# Nanobody edits against a bacterial winged helix-turn-helix domain-containing protein

Target sequence: MADEIKSGESAAHWTFLTNHAHVLVCLSKGHHDTLREVAQCVGITERAVQRIVADLEAANIITREREGRRNTYQVNPSAHLRHDLEAHKTVGDLMEMVRMGEPSEN

Starting nanobody: QVQLVETGGGLVQAGGSLRLSCAASGSALSRLVFGWFRQAPGKEREFVATISWSGGSTYYADSVKGRFTISRDNGKNMVYLQMHSLKPEDTAIYYCAATRRIFLSRPRDADYWGQGTQVTVSS

Folding the sequences together gives this model.
Amino acid sequence: MADEIKSGESAAHWTFLTNHAHVLVCLSKGHHDTLREVAQCVGITERAVQRIVADLEAANIITREREGRRNTYQVNPSAHLRHDLEAHKTVGDLMEMVRMGEPSEN
Amino acid sequence: QVQLVETGGGLVQAGGSLRLSCAASGSALSRLVFGWFRQAPGKEREFVATISWSGGSTYYADSVKGRFTISRDNGKNMVYLQMHSLKPEDTAIYYCAATRRIFLSRPRDADYWGQGTQVTVSS
């Protein structure tokens, strides 16, 4: 029990990629159709996912389409990354970096 | 219930150009992400290029960036791969592919495949 709570030593207190990138990766798997499913995939609240999706849509990194009563998303892989150090790279480059060498996507 | 038919393959000299076409037929074609893959003899099928269902966003393998252009005409249900500055290492069977997933960059992403068209680049 106590061994599972090492907050002061946890390497998980930060990650190299933000949750914006994590949301993109989850959406790219084609299995996460709802904001709740994306939230479960990323491990954050549905409200946080809503905010991130709004950011991504406003930046034209994803496009939201209504399909009946559901939203579907299309990633825009030619969109450039947003920091000057990485602006020569695209969303597609980012997604491929994370997906390359992965075992199964199951 | 999507069918893809590639055309435009052939023999071309190094440094030359070639345009591949993929005719799509079936249902709900406007919601497909399309792409091109290729397979050289003795190699795994590899990603070449992909295009969003709107046609506004594309992604390319590093080996073809600046030389190849993917495009689509949703009115004709056609997808194209314009190839310039061809090299002998571009010799392969080229496959049109499509998916209902939101991104297509690996063969396992594809839901539909064409039969392929041969491109041979002579040195």

The site on this winged helix-turn-helix protein spans two helical stretches (L27 to K29 and G92 to R99), the strands around E65 and Q74, and the loop holding P77. At the start, the binder's CDR2 lies against the strands and that loop, while CDR3 reaches the helices. All structures and binding outcomes here are computed, and none has been measured in a laboratory.

Residues are numbered sequentially along each chain, not by an antibody scheme. Edits are always to the binder, and target residues are marked as such. Each round is compared with the parent sequence, the best design up to that point.

Round 1. S52→N + T58→G + R108→Y. In CDR2, S52 rests against target Q74 and T58 grazes target P77 and S78; in CDR3, R108 hydrogen-bonds to target S104. Introduced into this binder, the trio is a predicted improvement for binding and becomes the parent sequence. N52 hydrogen-bonds to the backbone of target V75, Y108 lies against target E102 and P103, and G58 only brushes target S78. Binder S57 loses contact with target N76 and a bond to the target S78 backbone. The longer amide and the aromatic ring may outweigh those losses, but no edit is isolated.

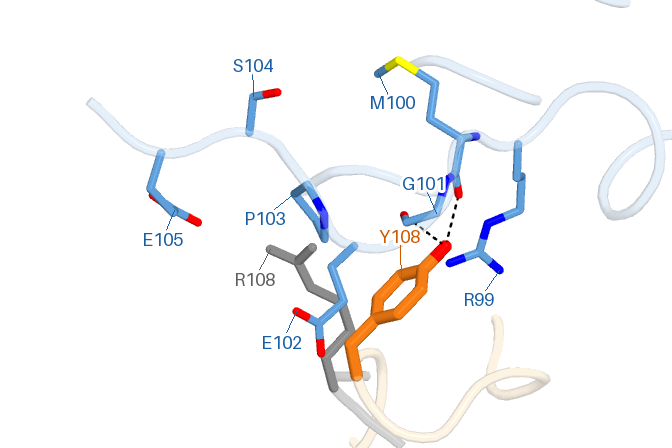
R108→Y beside target E102, P103 and S104, with the old side chain gray, the new one orange and target residues blue. Here and below, any dashes link polar atoms that lie close in one sampled model; the description keeps to bonds found in a majority of the models.

Round 2. R101→Q. This CDR3 arginine leans on target H31. The prediction: a much worse binder, and the parent sequence stays. The variant has no reliable docked position. Glutamine is shorter and uncharged, but the contact with target H31 does little to explain so large a drop.

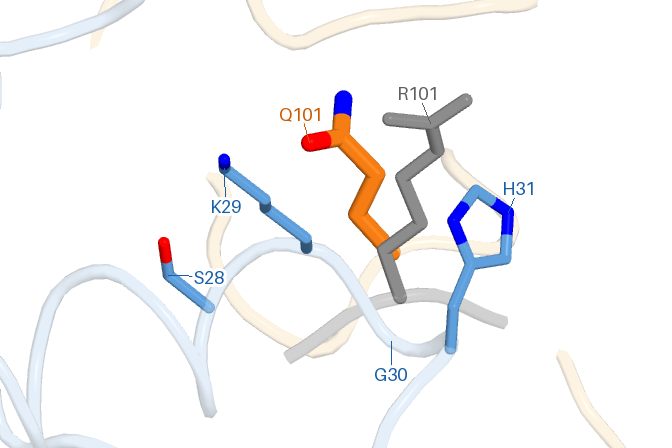
R101→Q with target S28, K29, G30 and H31.

Round 3. N52→L + Y108→V + D109→Y. N52 bonds to the target V75 backbone, Y108 covers target E102 and P103, and D109 in CDR3 forms a salt bridge with target R99. Think of this set as a large downgrade to predicted binding; it is dropped. No dependable complex emerges. Leucine has no side-chain hydrogen bonding, valine offers less surface than a ring, and tyrosine lacks the charge that pairs with arginine, so any of them could contribute.

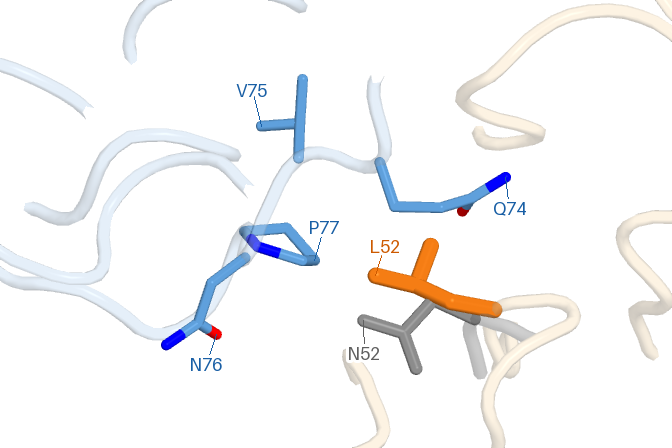
N52→L with target Q74, V75, N76 and P77.

Round 4. I102→V + F103→N + D109→K. In CDR3, I102 touches target L27, S28 and V75, F103 sits among target V75, P77, G92 and M95, and D109 pairs with target R99. Together these are a major setback for computed binding and are discarded. The placement becomes uncertain. Plausibly, asparagine is too polar for the greasy patch around position 103, and lysine turns attraction to target R99 into repulsion.

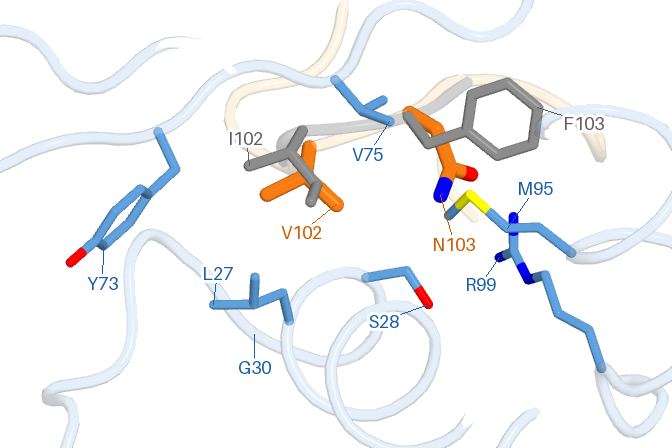
F103→N and I102→V near target L27, S28, V75 and M95, with the variant laid onto the earlier design's pose.

Round 5. G58→L + R100→E + R106→H. G58 skims target S78, and R100 in CDR3 skims target H31. R106, further along that loop, forms a salt bridge with target E96, lies along target R99 and bonds to the backbone of target E96, R99 and M100. The modelled result: a worse binder, not carried forward. Its position on the target is unresolved. Histidine lacks arginine's reach and dependable charge, making position 106 a likely but unproven cause.

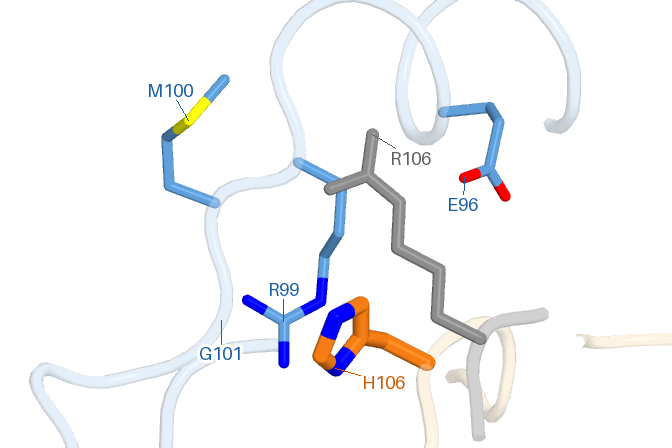
R106→H with target E96, R99, M100 and G101.

Round 6. F103→I + S105→N + D111→V. All lie in CDR3: F103 occupies the patch around target V75 and M95, S105 hydrogen-bonds to target E96 and R99, and D111 to target H31. Think of these as a steep downgrade to expected binding, leaving the parent sequence in place. No trustworthy arrangement is found. Valine cannot keep the bond to target H31, and isoleucine, branched close to the backbone, may fit the patch poorly despite being hydrophobic.

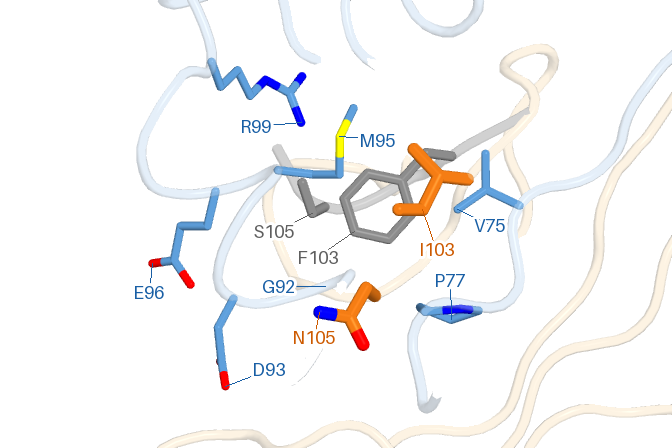
F103→I and S105→N with target V75, P77, M95, E96 and R99.

Round 7. W53→R. This CDR2 tryptophan spreads over target E65, T72, Y73 and Q74, and its backbone bonds to target Q74. Introduced into this binder, arginine is a severe setback for predicted binding and is not kept. The variant does not dock convincingly. With the surrounding loops as they stand, the binder may depend on the broad ring to seat it against the strands.

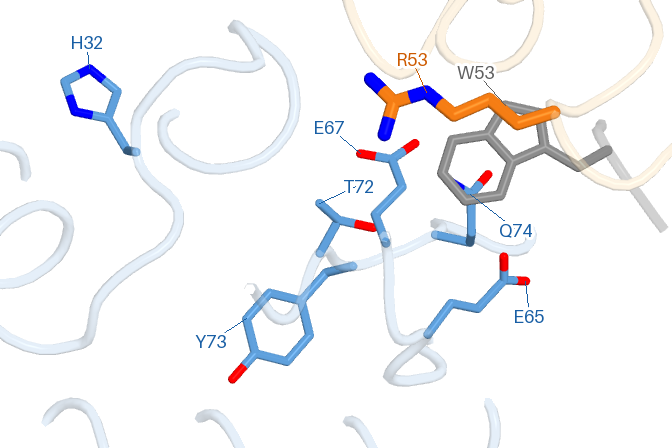
W53→R with target E65, T72, Y73 and Q74.

Round 8. R100→T + Y108→S + D109→K. R100 has only a glancing contact with target H31, Y108 rests on target E102 and P103, and D109 is paired with target R99. The computed verdict: a far worse binder, so the parent sequence stands. The binding geometry is unclear. Removing the ring and placing a positive charge by target R99 are both plausible causes, and this round cannot separate them.

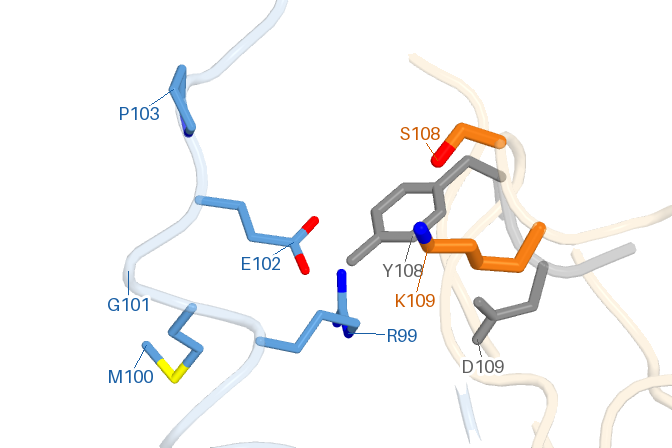
Y108→S and D109→K with target R99, E102 and P103.

Round 9. R100→K + R101→I + D111→M. All three old residues meet target H31: R100 faintly, R101 by packing and D111 through a hydrogen bond. Think of the combination as a large predicted downgrade to binding; it is set aside. No credible complex results. Methionine gives up the acidic group at 111, which may matter, but the cost cannot be assigned to one edit.

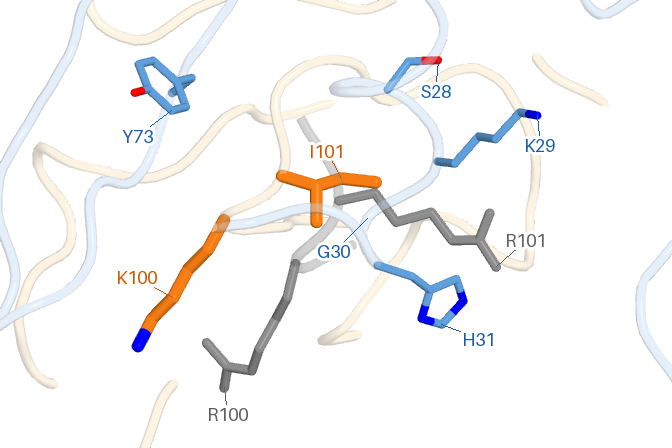
R101→I and R100→K with target K29, G30, H31 and Y73.

Round 10. A28→T + W53→R + I102→N. A28 in CDR1 has no lasting target contact, W53 covers the target strands from E65 to Q74, and I102 touches target L27, S28 and V75. Introduced together, these are an improvement for modelled binding and give the new parent sequence.

The binder shifts on the target. N102 hydrogen-bonds to the backbone of target L27 and H31, pairs its own backbone with that of target G30 and V75, and nestles against target H31 and Y73. R53 meets target H32 and bonds to the target Y73 backbone, while T28 makes no steady contact. Binder F47 and T50 now reach target P77, although Y59 loses target G92 and D93, and N52 its bond to target V75. Since W53→R alone scored poorly in round 7, its effect depends on its companions. The likeliest reading is that asparagine, a small hydrogen-bond donor and acceptor, anchors a placement that accommodates arginine.

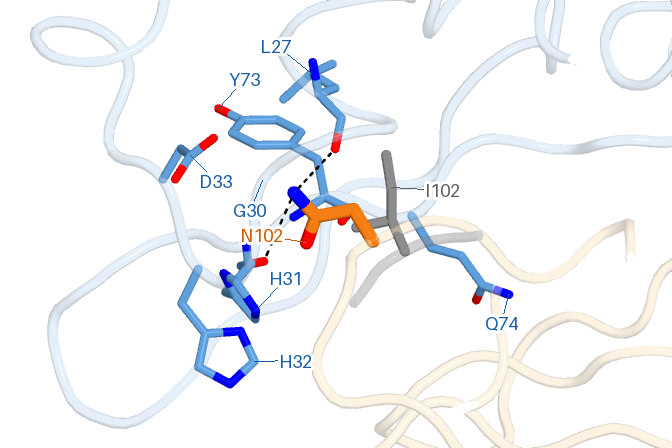
I102→N with target L27, G30, H31 and Y73.

Round 11. R106→S. The arginine now forms salt bridges with target D93 and E96 and lies against the latter. The prediction: a much worse binder, which is rejected. S106 scarcely reaches target E96 and R99. Binder N102 rearranges its bonds, while S54 and D62 lose theirs to target E65 and H80. This single edit suggests that the acidic helix face needs a long, positive partner, consistent with round 5.

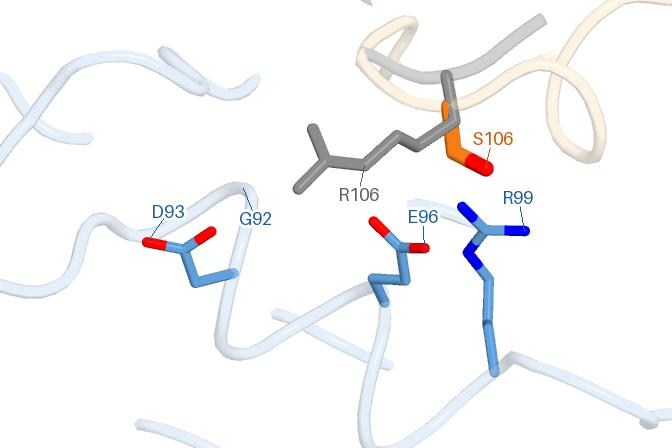
R106→S with target D93, E96 and R99.

Round 12. I51→V + N52→R + L104→F. In CDR2, I51 grazes target Q74, and N52 touches and bonds to both target E65 and Q74; L104 in CDR3 brushes target P77. Think of these as a major downgrade to computed binding, with no change of parent sequence. R52 bonds to target T63 instead, the V51 backbone bonds to target Q74, and F104 remains peripheral. Binder R31 loses target H32, and N102 trades its backbone bond with target G30 for one with target S28. Arginine may be too long for position 52, but the contacts do not clearly explain the size of the loss.

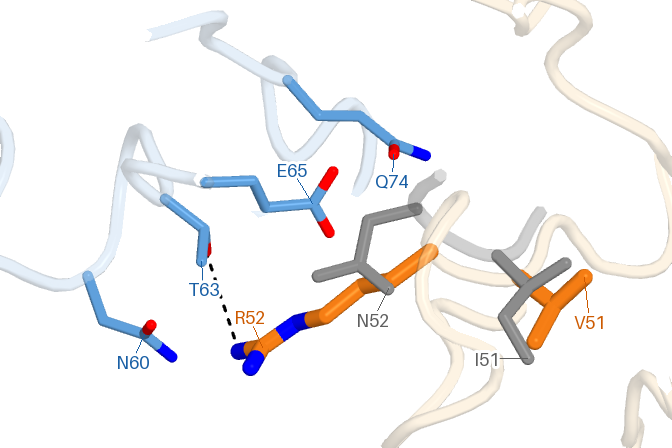
N52→R and I51→V with target T63, E65 and Q74.

Round 13. R53→A. R53 contacts target H32 and bonds to the target Y73 backbone. Introduced into this binder, alanine is a predicted setback for binding, and arginine is retained. The binder moves again, with A53 touching target Q74 and bonding to it through the backbone. Binder N52 regains target V75 and Y59 regains target G92, but F47 and T50 leave target P77. This partial return to the earlier contacts suggests that arginine helps hold the newer placement.

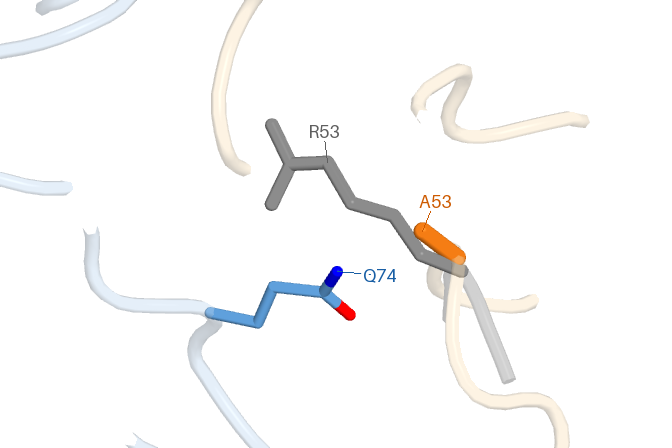
R53→A beside target Q74, with the old binder laid onto the new pose.

Round 14. Y108→S. The tyrosine now lies against target R99. The modelled outcome: a far worse binder, and tyrosine stays. The variant finds no well-defined position. An aromatic ring can stack against arginine and may also support CDR3, neither of which serine does well. Rounds 3 and 8 also removed this ring, but here the edit is isolated.

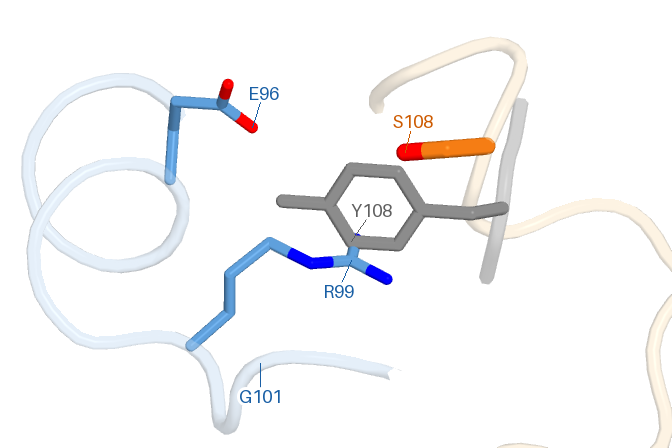
Y108→S with target E96, R99 and G101.

Round 15. F103→L. The phenylalanine sits among target S28, V75, P77 and M95. Think of leucine as an upgrade to predicted binding; it enters the parent sequence. L103 touches the same residues, while binder R31 loses target H32 and N102 loses its backbone bond to target G30. No new contact explains the gain. Leucine may simply fit the patch more comfortably while keeping it hydrophobic.

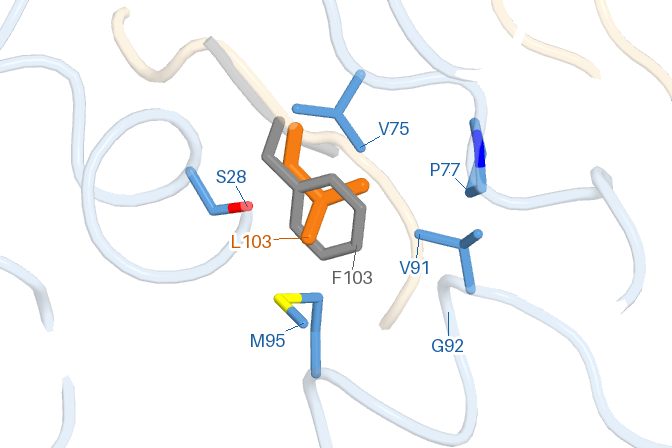
F103→L with target S28, V75, P77 and M95.

Round 16. S54→K + Y59→H + R101→I. In CDR2, S54 bonds to target E65 through side chain and backbone, and Y59 rests on target N76 and P77; R101 forms a salt bridge with target E102. As a group, the edits are an improvement for computed binding and are carried forward. K54 keeps the backbone bond and lies along target E65, H59 hydrogen-bonds to target N76, and I101 leans on target K29. Binder I51 and R53 gain backbone bonds to target Q74, and N102 to target S28, while N52 loses its bonds to target E65 and Q74. Histidine's polar ring plausibly suits the amide of target N76, and isoleucine the hydrocarbon stem of target K29, though neither is tested alone.

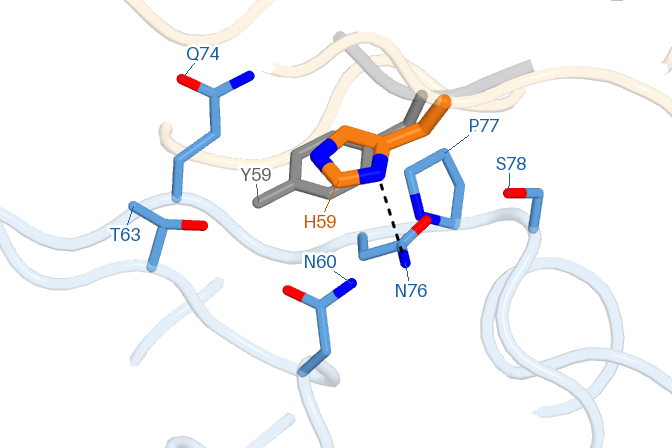
Y59→H with target Q74, N76, P77 and S78.

Round 17. H59→Y + I101→R + L103→F. H59 bonds to target N76, I101 touches target K29, and L103 sits in the patch around target V75 and M95. The prediction: a much worse binder, so the parent sequence holds. Y59 contacts target N76 and P77 without the hydrogen bond, and R101 merely skims target S28 and G30. F103 extends to target V91 and G92, but binder N102 loses target S28 and K54 its backbone bond to target E65. The bulkier residues may push the loops out of register; touching more of the target does not ensure a better fit.

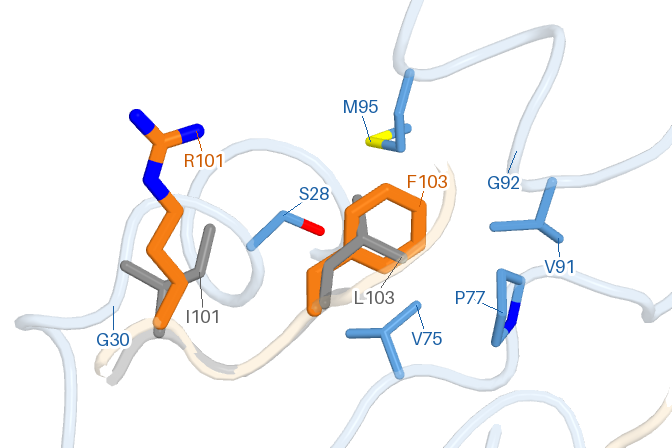
L103→F and I101→R with target S28, G30, V75, V91 and M95.

Round 18. I101→V + L103→V + L104→Y. I101 rests on target K29, L103 meets target S28, V75, P77 and M95, and L104 grazes target P77. Think of this set as a large downgrade to expected binding; it is not adopted. No reliable complex is obtained. The valines may be too short for their contacts, or tyrosine too bulky at 104.

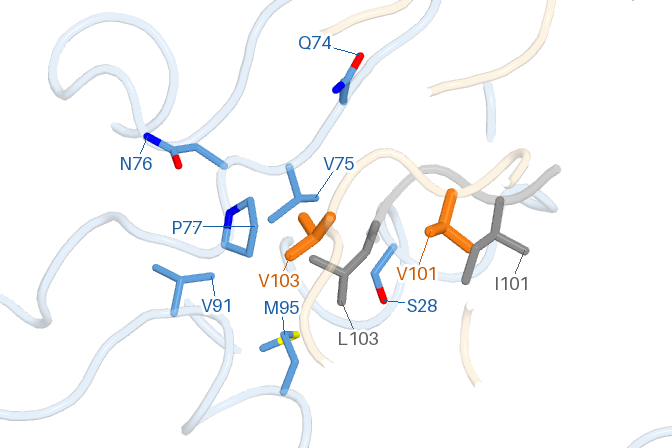
L103→V and I101→V near target S28, V75, P77 and M95, with the variant laid onto the earlier design's pose.

The best design overall is the parent sequence from round 16, predicted to bind far better than the start and with a confidently modelled interface. It carries A28→T + S52→N + W53→R + S54→K + T58→G + Y59→H + R101→I + I102→N + F103→L + R108→Y.

Final nanobody: QVQLVETGGGLVQAGGSLRLSCAASGSTLSRLVFGWFRQAPGKEREFVATINRKGGSGHYADSVKGRFTISRDNGKNMVYLQMHSLKPEDTAIYYCAATRINLLSRPYDADYWGQGTQVTVSS

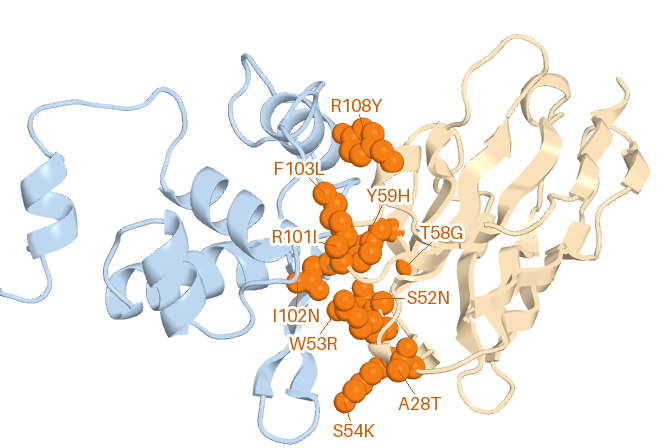
The whole final complex, with the target pale blue, the binder pale orange and side chains that differ from the start as orange spheres.

Against this target, the predictions favor a CDR3 that combines backbone hydrogen bonding, a snug hydrophobic contact and complementary charge. Asparagine at 102 bonds with the target backbone at L27, S28 and V75, while leucine at 103 suits the patch of target V75, P77 and M95 better than phenylalanine. Arginine at 106 pairs with target D93 and E96, and aspartate at 109 with target R99. Tyrosine at 108 is worth keeping on the evidence of round 14, although it has no clear contact in the final model.

Along the target strands, the models favor CDR2 backbone bonds to target E65 and Q74, with arginine at 53 reaching the target Y73 backbone, provided it comes with the other round 10 edits. Histidine at 59 and isoleucine at 101 have support only within a group. At the edges, binder R31 pairs with target E67, and F47 and T50 cover target P77.

The clearest changes to avoid are serine at 106 or 108, alanine at 53 and glutamine at 101. Removing the acid at 109 or 111, placing leucine or arginine at 52, and putting asparagine, isoleucine or valine at 103 are also disfavored in the predictions, though only ever in combination with other edits.